Side-chain edits in a nanobody against a staphylococcal pathogenicity island protein

A largely helical surface that mixes exposed hydrocarbon with polar and charged groups poses a double problem. A binder gains by shielding the nonpolar side chains from water, but it pays for any polar group that it buries without a partner. The site considered here, on a pathogenicity island family protein from Staphylococcus, was of this kind, and the binder was a nanobody of 121 residues.

Target sequence: MADDNIDDHIVKNHLEMIVDQVANDKEFYIFDSLIQGRSFKDISNVLECSEQSVRLWYETLLDKIVEVIE

Starting nanobody sequence: QVQLQESGGGLVQPGGSLRLSCAASGGTGDIEVMSWVRQAPGEGREWVSSIFVGSGIEFYADSVKGRFTIARDNVKNTLYLLMDSLKSDDTAVYYCAKILLDRHSGISYHWGQGTQVTVSS

Here is the predicted structure of the unmutated complex.
């Protein structure tokens, strides 16, 4: 069974570099929160917006990441 | 149900070489990243290398750059870590990991059980 800290190492070393290149502040917060295991609902409460808005920002970030790695 | 199984570890002298393997099955997403992570005795985990499965873009930690090569065999669906010029500092359990980013389900992580690499004279 993997240790709690393994996910942080992977994210900080390769995904974080890509996300730092392309994400705005809200996209980065959403990414960082999802990496930590928070739900879309929890994120929407913090950002004071709808869950659908959080999902849209996340989808936008995924498209940006794909554009960089292709 | 992603399954990852590492192999290829062993005892090697300084300056030697090893090839680690990770047999992978299951799991898809919009973005798929496979990685090697290691943990030395009494220390935290250290990221070693990653590859984006679709594009093949590779990343390396500074500590292994120029000595280690990550590669993937698409036919066997197997991830490799080719380790050259091994040092005692490379002694660790090496884990294979997969990260899936999916537009609907979010982010998920999958880990193997690890393979021991020991570099000793």
């Amino acid at each position: 069974m993997a240790d709690d800290n393994i996910d942080d190492h992977i994210v900080k070393n390769h995904l974080e570099m890509i996300v730092d290149q392309v994400a705005n502040d809200k996209e980065f917060y959403i990414f960082d929160s999802l990496i930590q295991g928070r739900s879309f609902k929890d994120i929407s409460n913090v950002l004071e917006c709808s869950e659908q808005s959080v999902r849209l920002w996340y989808e936008t970030l995924l498209d940006k990441i794909v554009e960089v790695i292709e | 149900q992603v399954q990852l199984q590492e192999s290829g570890g062993g005892l090697v002298q300084p300056g030697g070489s090893l090839r680690l393997s990770c047999a992978a099955s299951g799991g898809t997403g919009d973005i798929e990243v496979m990685s090697w992570v290691r943990q030395a005795p009494g220390e935290g985990r250290e990221w070693v290398s990653s590859i984006f499965v679709g594009s093949g873009i590779e990343f390396y930690a500074d500590s292994v750059k120029g000595r280690f090569t990550i590669a993937r065999d698409n036919v066997k669906n197997t991830l490799y870590l080719l380790m050259d010029s091994l040092k005692s500092d490379d002694t660790a359990v090496y884990y294979c990991a997969k990260i899936l980013l999916d537009r609907h389900s979010g982010i998920s992580y999958h880990w193997g059980q690890g393979t021991q690499v020991t570099v000793s004279s």

All structures were computed, and every statement about binding rested on a prediction for the interface, not on a measurement. Residues were numbered sequentially along each chain, without an antibody numbering scheme.

In the starting model, the nanobody's first binding loop, CDR1, lay against target Ile65 and Val66, and CDR2 covered target His14, Leu15, Ile18 and Ile69. CDR3 reached target Phe31, Leu34, Ile35 and Leu62, while its backbone formed hydrogen bonds with target Arg55 and Tyr58. Framework residues met the target around Ile10. Each round edited the best design so far, called the template, and was judged against it.

Round 1. The binder received the CDR3 edits I99V and H104R, and the predicted outcome for binding was essentially no change. Binder Ile99 had only grazed target Leu15, whereas the shorter valine rested against target Val11, as framework Trp111 now did too. Position 104 kept its hydrogen bond to target Arg55, and because that bond used the binder's backbone, it plausibly depended little on the side chain. Neither edit was kept.

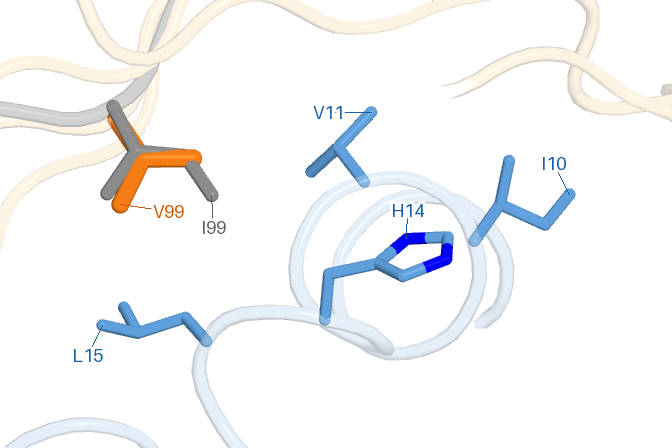
The I99V edit, with the old side chain in gray, the new one in orange, and target Ile10, Val11, His14 and Leu15 in blue. The close-ups each come from a single predicted structure, whose polar contacts are dashed; only those that persist from model to model count as bonds in the text.

Round 2. F59V in CDR2 with R103G in CDR3 yielded a binder predicted to grip the target far less firmly than the template. Valine still touched target His14, although it offered less surface than an aromatic ring. Binder Arg103 had skimmed target Tyr58, Glu59 and Leu62; glycine instead made a backbone hydrogen bond to target Arg55. Nearby, binder Asp102 lost its bond to target Tyr58, and binder Ile107 left target Phe31. Either the missing ring or a more flexible loop could have been responsible, and both edits were dropped.

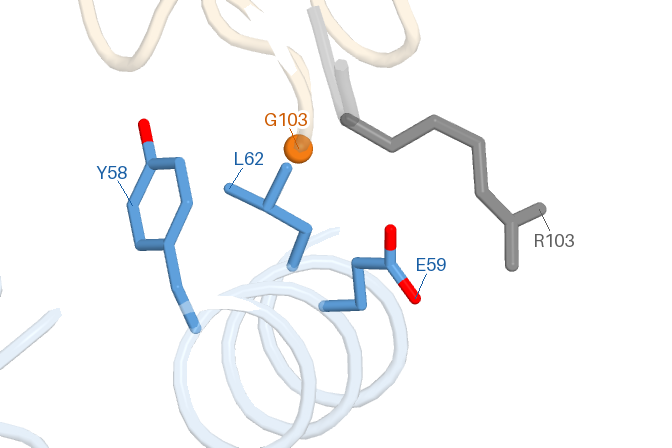
The R103G edit beside target Tyr58, Glu59 and Leu62.

Round 3. Grafting I57L onto the template improved its predicted grip on the target. Both isomers at this CDR2 position lay against target Ile69, and framework Trp111 gained contact with target Val11. Leucine branches farther from the backbone than isoleucine, which may have let the same amount of hydrocarbon fit more comfortably. The edit was carried forward.

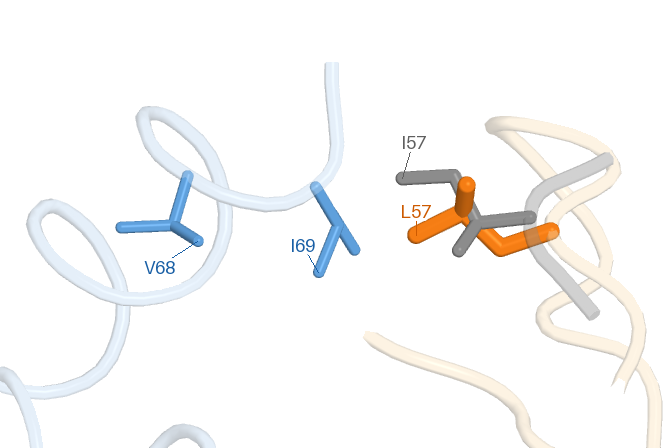
The I57L edit with target Val68 and Ile69.

Round 4. F59L and G106R together greatly weakened predicted binding. The variant could not be placed reliably on the target, so its contacts offered no explanation. In the template, binder Phe59 had covered target His14, and the backbone of CDR3 Gly106 had bonded to target Tyr58. A bulky arginine might have obstructed that close approach, but its effect could not be separated from the loss of the ring. The template stood.

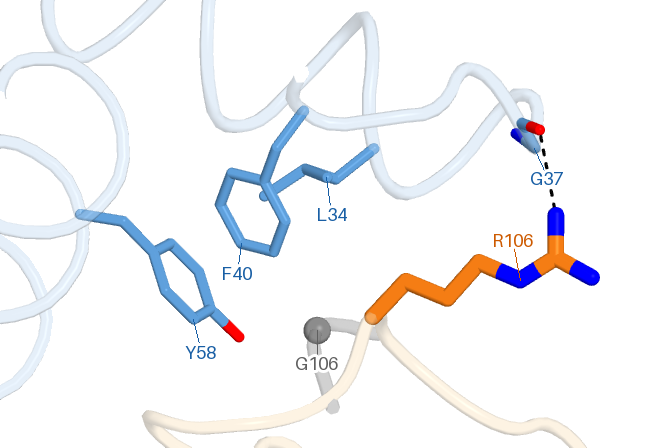
The G106R edit near target Leu34, Gly37, Phe40 and Tyr58.

Round 5. The edit D102I was made in CDR3, and the computed outcome was a decline in binding. The backbone hydrogen bond to target Tyr58 survived. Binder Arg103 gained contact with target Glu59, while binder Asp30 parted from target Leu62. Aspartate may have helped to shape the loop or keep it solvated in a way that a nonpolar side chain could not, and it was retained.

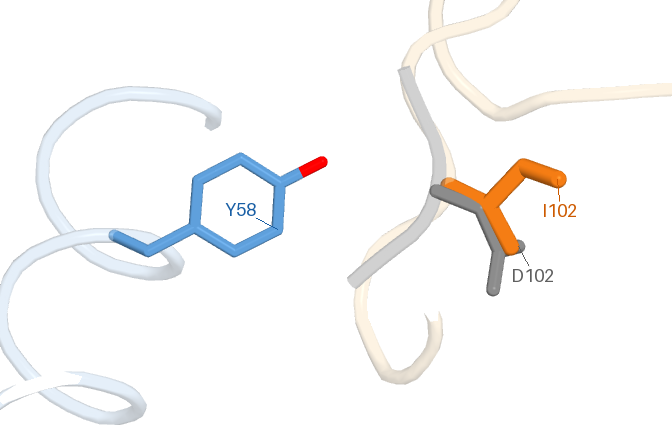
The D102I edit next to target Tyr58.

Round 6. Combining I99W and I107F in CDR3 gave a binder expected to hold the target far less firmly than the template. Binder Ile99 had touched target Val11 and Lys12; tryptophan met Asp8, Lys12 and Leu15. Binder Ile107 had nestled among target Phe31, Leu34, Ile35 and Tyr58, but phenylalanine reached only Leu34 and Ile35. Contacts also shifted farther away, with binder Phe52 losing target Ile18. The rigid rings were possibly too large for these spaces, although neither was tested alone. Both edits were discarded.

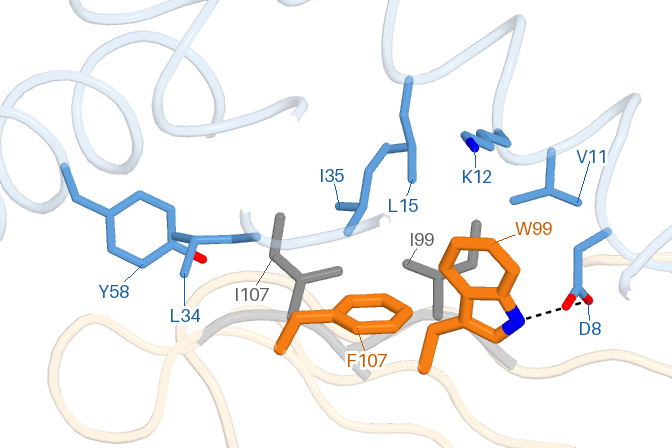
The I107F and I99W edits with target Asp8, Val11, Lys12, Leu15, Leu34, Ile35 and Tyr58.

Round 7. Introducing D102N into the template loosened its modelled grip. Asparagine preserved the backbone bond to target Tyr58, yet binder Asp30 again lost target Leu62, framework Trp47 exchanged target Ile10 for Asn13, and binder Ser55 lost its hydrogen bond to the backbone of target Ile69. Since both isoleucine and a similarly shaped amide fell short of aspartate, the negative charge probably mattered, though no direct contact showed why. Asp102 stayed.

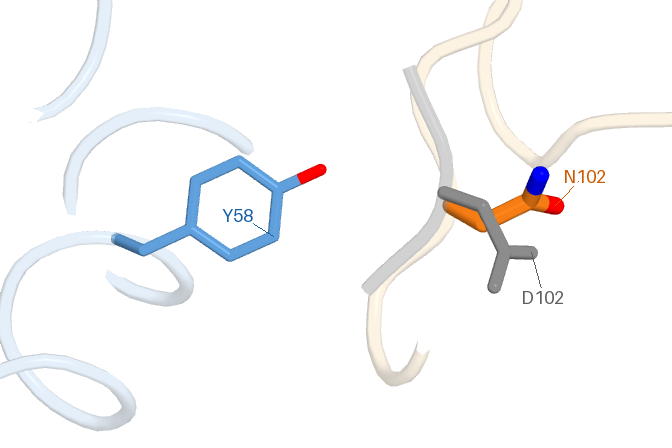
The D102N edit alongside target Tyr58.

Round 8. Y109L improved predicted binding. The CDR3 tyrosine had touched target Asp8, Val11, Lys12 and Ile35 and formed a hydrogen bond with Lys12, whereas leucine kept only Val11. The contacts alone did not explain the gain. One possibility was that a compact nonpolar side chain covered the valine without crowding its charged neighbours or stripping them of water. Leu109 entered the template.

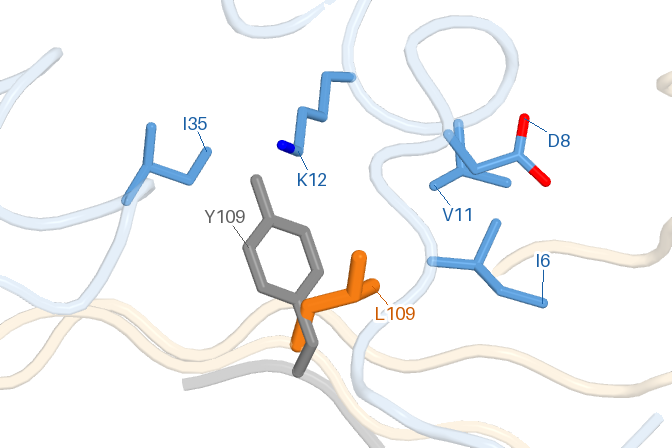
The Y109L edit among target Ile6, Asp8, Val11, Lys12 and Ile35.

Round 9. The same position received L109D, and the result was a decline in predicted binding. Aspartate formed a salt bridge with target Lys12, but it gave up target Val11 and sat close to the like charge of target Asp8. Framework Val37 also lost target Ile10. The new ion pair apparently could not repay the repulsion and the lost nonpolar contact, so leucine remained.

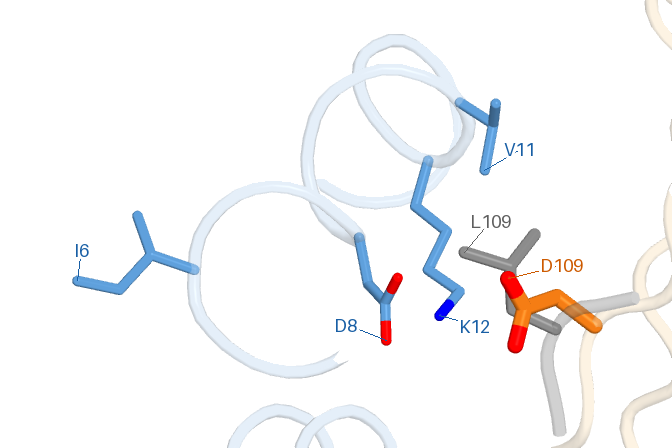
The L109D edit with target Ile6, Asp8, Val11 and Lys12.

Round 10. The CDR3 edits S105D and G106Q produced a binder computed to grip far less firmly than the template. Position 105 stayed marginal, brushing target Tyr58 in place of Phe40. Glutamine bonded to the backbone of target Arg38, but the bond from binder Gly106 to target Tyr58 disappeared, as did some framework contacts with target Ile10 and Val11. Together with round 4, this suggested that the loop needed glycine here, although a second edit clouded both results. Neither edit was adopted.

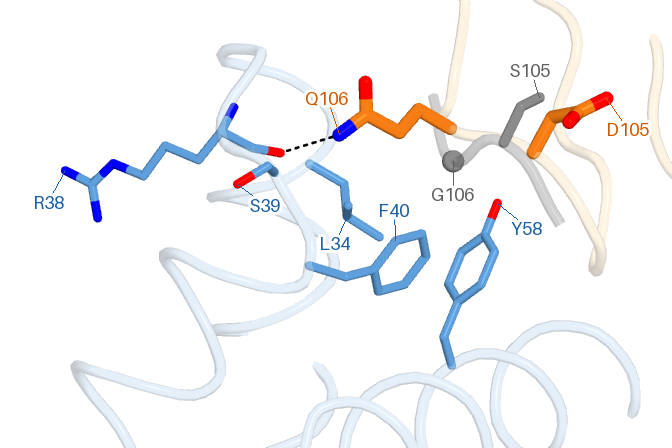
The G106Q and S105D edits near target Leu34, Arg38, Ser39, Phe40 and Tyr58.

Round 11. Placing T28S on the template left its predicted grip about the same. Neither threonine nor serine at this CDR1 position made lasting contact with the target, so removing a methyl group presumably cost the interface little. The template kept Thr28.

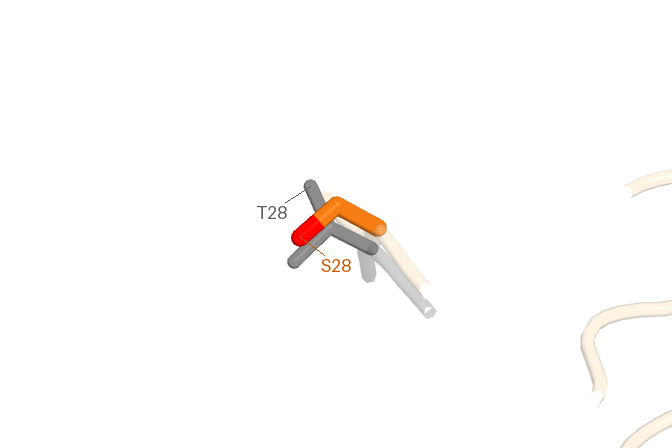
The T28S edit, with no target residue close enough to be drawn.

Round 12. V33Y in CDR1 and R103K in CDR3 together improved modelled binding. Binder Val33 had lacked a stable partner, whereas tyrosine lay against target Leu15 and formed a hydrogen bond with target Asn13, a pairing suited to a ring bearing a hydroxyl. Lysine settled against target Glu59, which arginine had only skimmed. Among other shifts, binder Ile99 gained target Ile35 and binder Leu101 lost target Leu15. The credit could not be divided between the edits, and both were carried forward.

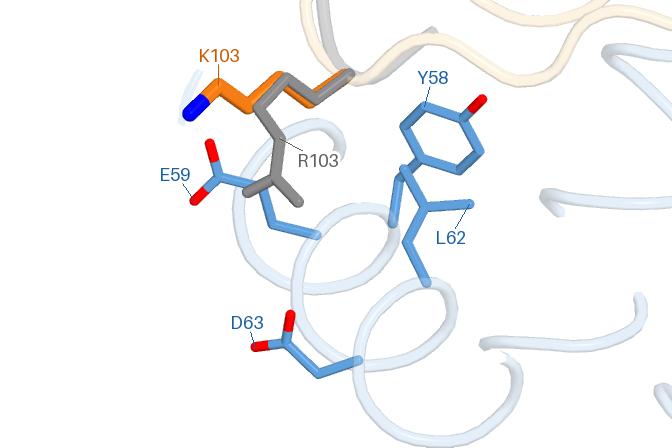
The R103K edit beside target Tyr58, Glu59, Leu62 and Asp63.

Round 13. The binder was given Y33R, and the predicted outcome was a steep decline in binding. Arginine still bonded to target Asn13 and added a hydrogen bond to the backbone of target Val11, while framework Arg45 gained a salt bridge with target Asp7. However, position 33 no longer covered target Leu15, and binder Ile99 lost target Ile35. Added polar contacts seemed a poor exchange for nonpolar packing, particularly with a charge brought near leucine. Tyr33 was retained.

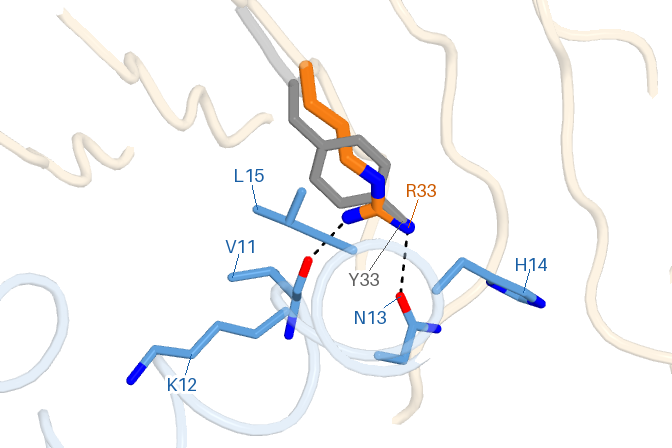
The Y33R edit with target Val11, Lys12, Asn13, His14 and Leu15.

Round 14. S108G yielded a binder predicted to hold the target about as firmly as the template did. Neither residue at this CDR3 position engaged the target persistently, which probably explained the tolerance, even though framework Trp47 lost contact with target Ile10. The edit was not kept.

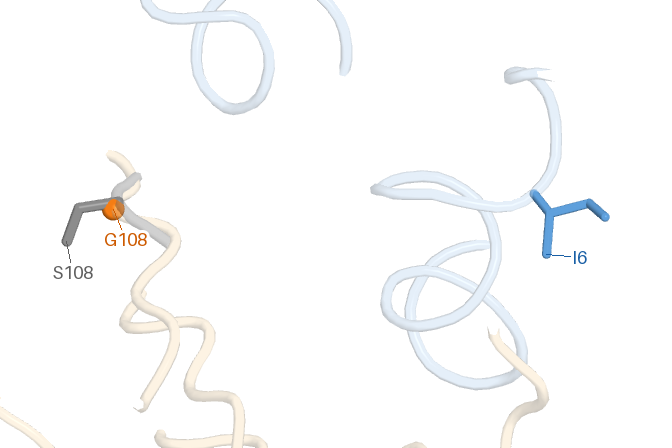
The S108G edit near target Ile6.

Round 15. Grafting I31M onto the template loosened its computed grip. In CDR1, isoleucine had spanned target Leu62, Ile65 and Val66 on neighbouring helical turns. Methionine kept Ile65 and reached Ile69, but left Leu62 and Val66. The branched side chain appeared to match this patch better than a longer, more flexible one, and it stayed.

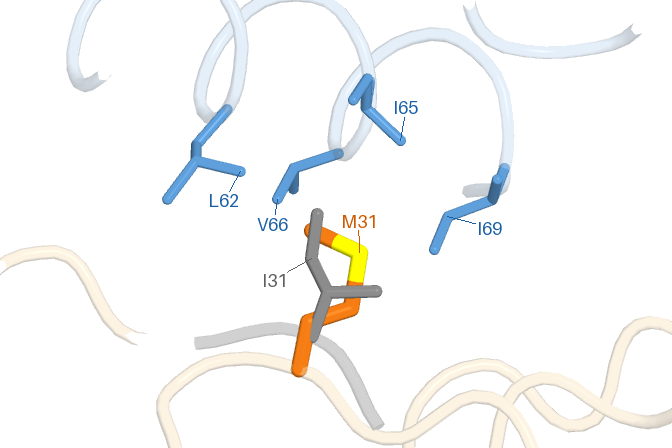
The I31M edit against target Leu62, Ile65, Val66 and Ile69.

Round 16. F52M sharply weakened predicted binding. The CDR2 phenylalanine had bridged target Leu15, Ile18 and Ile69, whereas methionine touched only Ile69. Binder Phe59 picked up target Ile18, but binder Tyr33 and Trp47 both lost their hold on target Asn13. The broad ring probably filled a nonpolar hollow and also supported its neighbours. The edit was rejected.

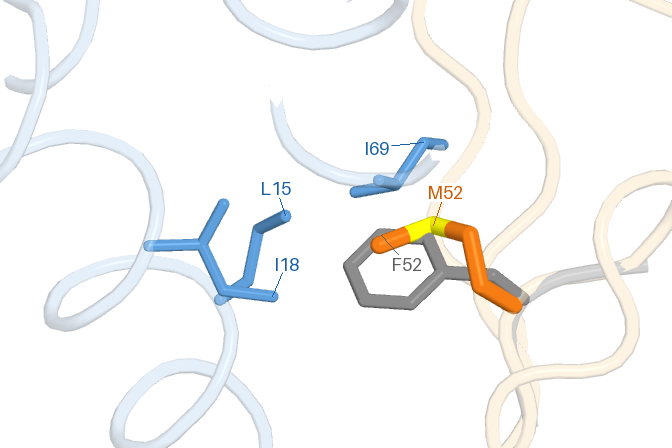
The F52M edit with target Leu15, Ile18 and Ile69.

Round 17. The edit I99L was made in CDR3, with no appreciable change in predicted binding. Leucine kept target Val11, Lys12 and Ile35 but released Leu15, which binder Leu101 then covered. As with valine in round 1, the position seemed to accept another modest aliphatic side chain. The template was left unchanged.

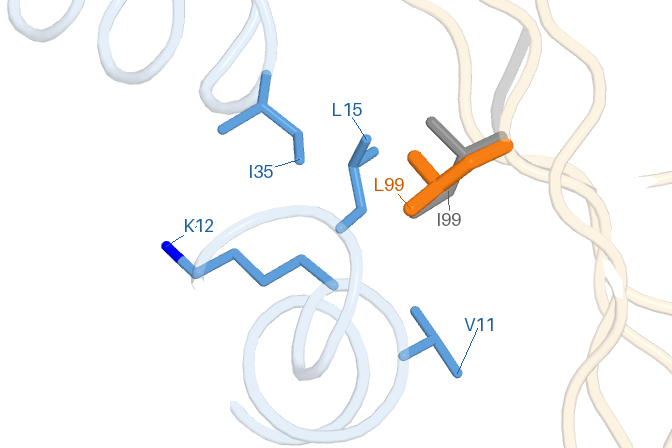
The I99L edit among target Val11, Lys12, Leu15 and Ile35.

The best design of the series was the template established in round 12, which carried V33Y, I57L, R103K and Y109L. It ranked far above the starting nanobody in predicted binding, and its interface was modelled with confidence.

Final nanobody sequence: QVQLQESGGGLVQPGGSLRLSCAASGGTGDIEYMSWVRQAPGEGREWVSSIFVGSGLEFYADSVKGRFTIARDNVKNTLYLLMDSLKSDDTAVYYCAKILLDKHSGISLHWGQGTQVTVSS

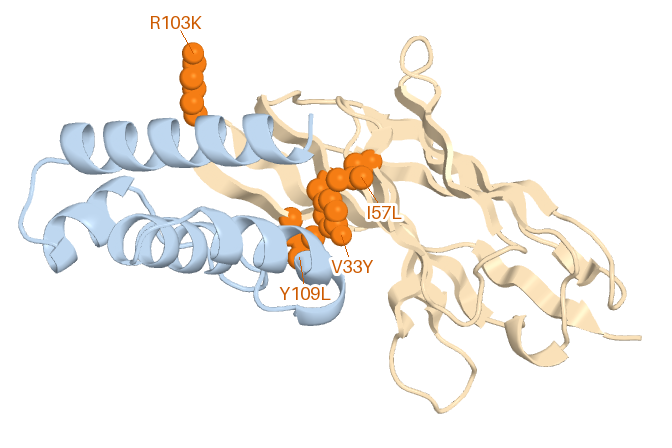
The whole final complex, with the target in pale blue, the binder in pale orange and the side chains that differ from the start as orange spheres.

Overall, the predictions favored closely fitted nonpolar side chains over added polar contacts. On the binder, they preferred aromatic rings at positions 33 and 52, with Tyr33 serving target Asn13 and Leu15, and Phe52 joining target Leu15, Ile18 and Ile69. They preferred branched aliphatic residues around these: Ile31 on the target's Leu62, Ile65 and Val66 patch, Leu57 on target Ile69, and Leu109 on target Val11. Binder position 99 accepted isoleucine, leucine or valine. In CDR3, whose backbone bonded to target Arg55 and Tyr58, they favored Asp102. Keeping binder Phe59, Gly106 and Ile107 and adopting Lys103 were supported only by paired edits, while positions 28, 104 and 108 tolerated the replacements tried.

The predictions disfavored methionine at binder positions 31 and 52, arginine at 33, isoleucine or asparagine at 102, and an acid at 109 beside target Asp8. Less certainly, they argued against large rings at 99 and 107, smaller side chains at 59, and long ones at 106.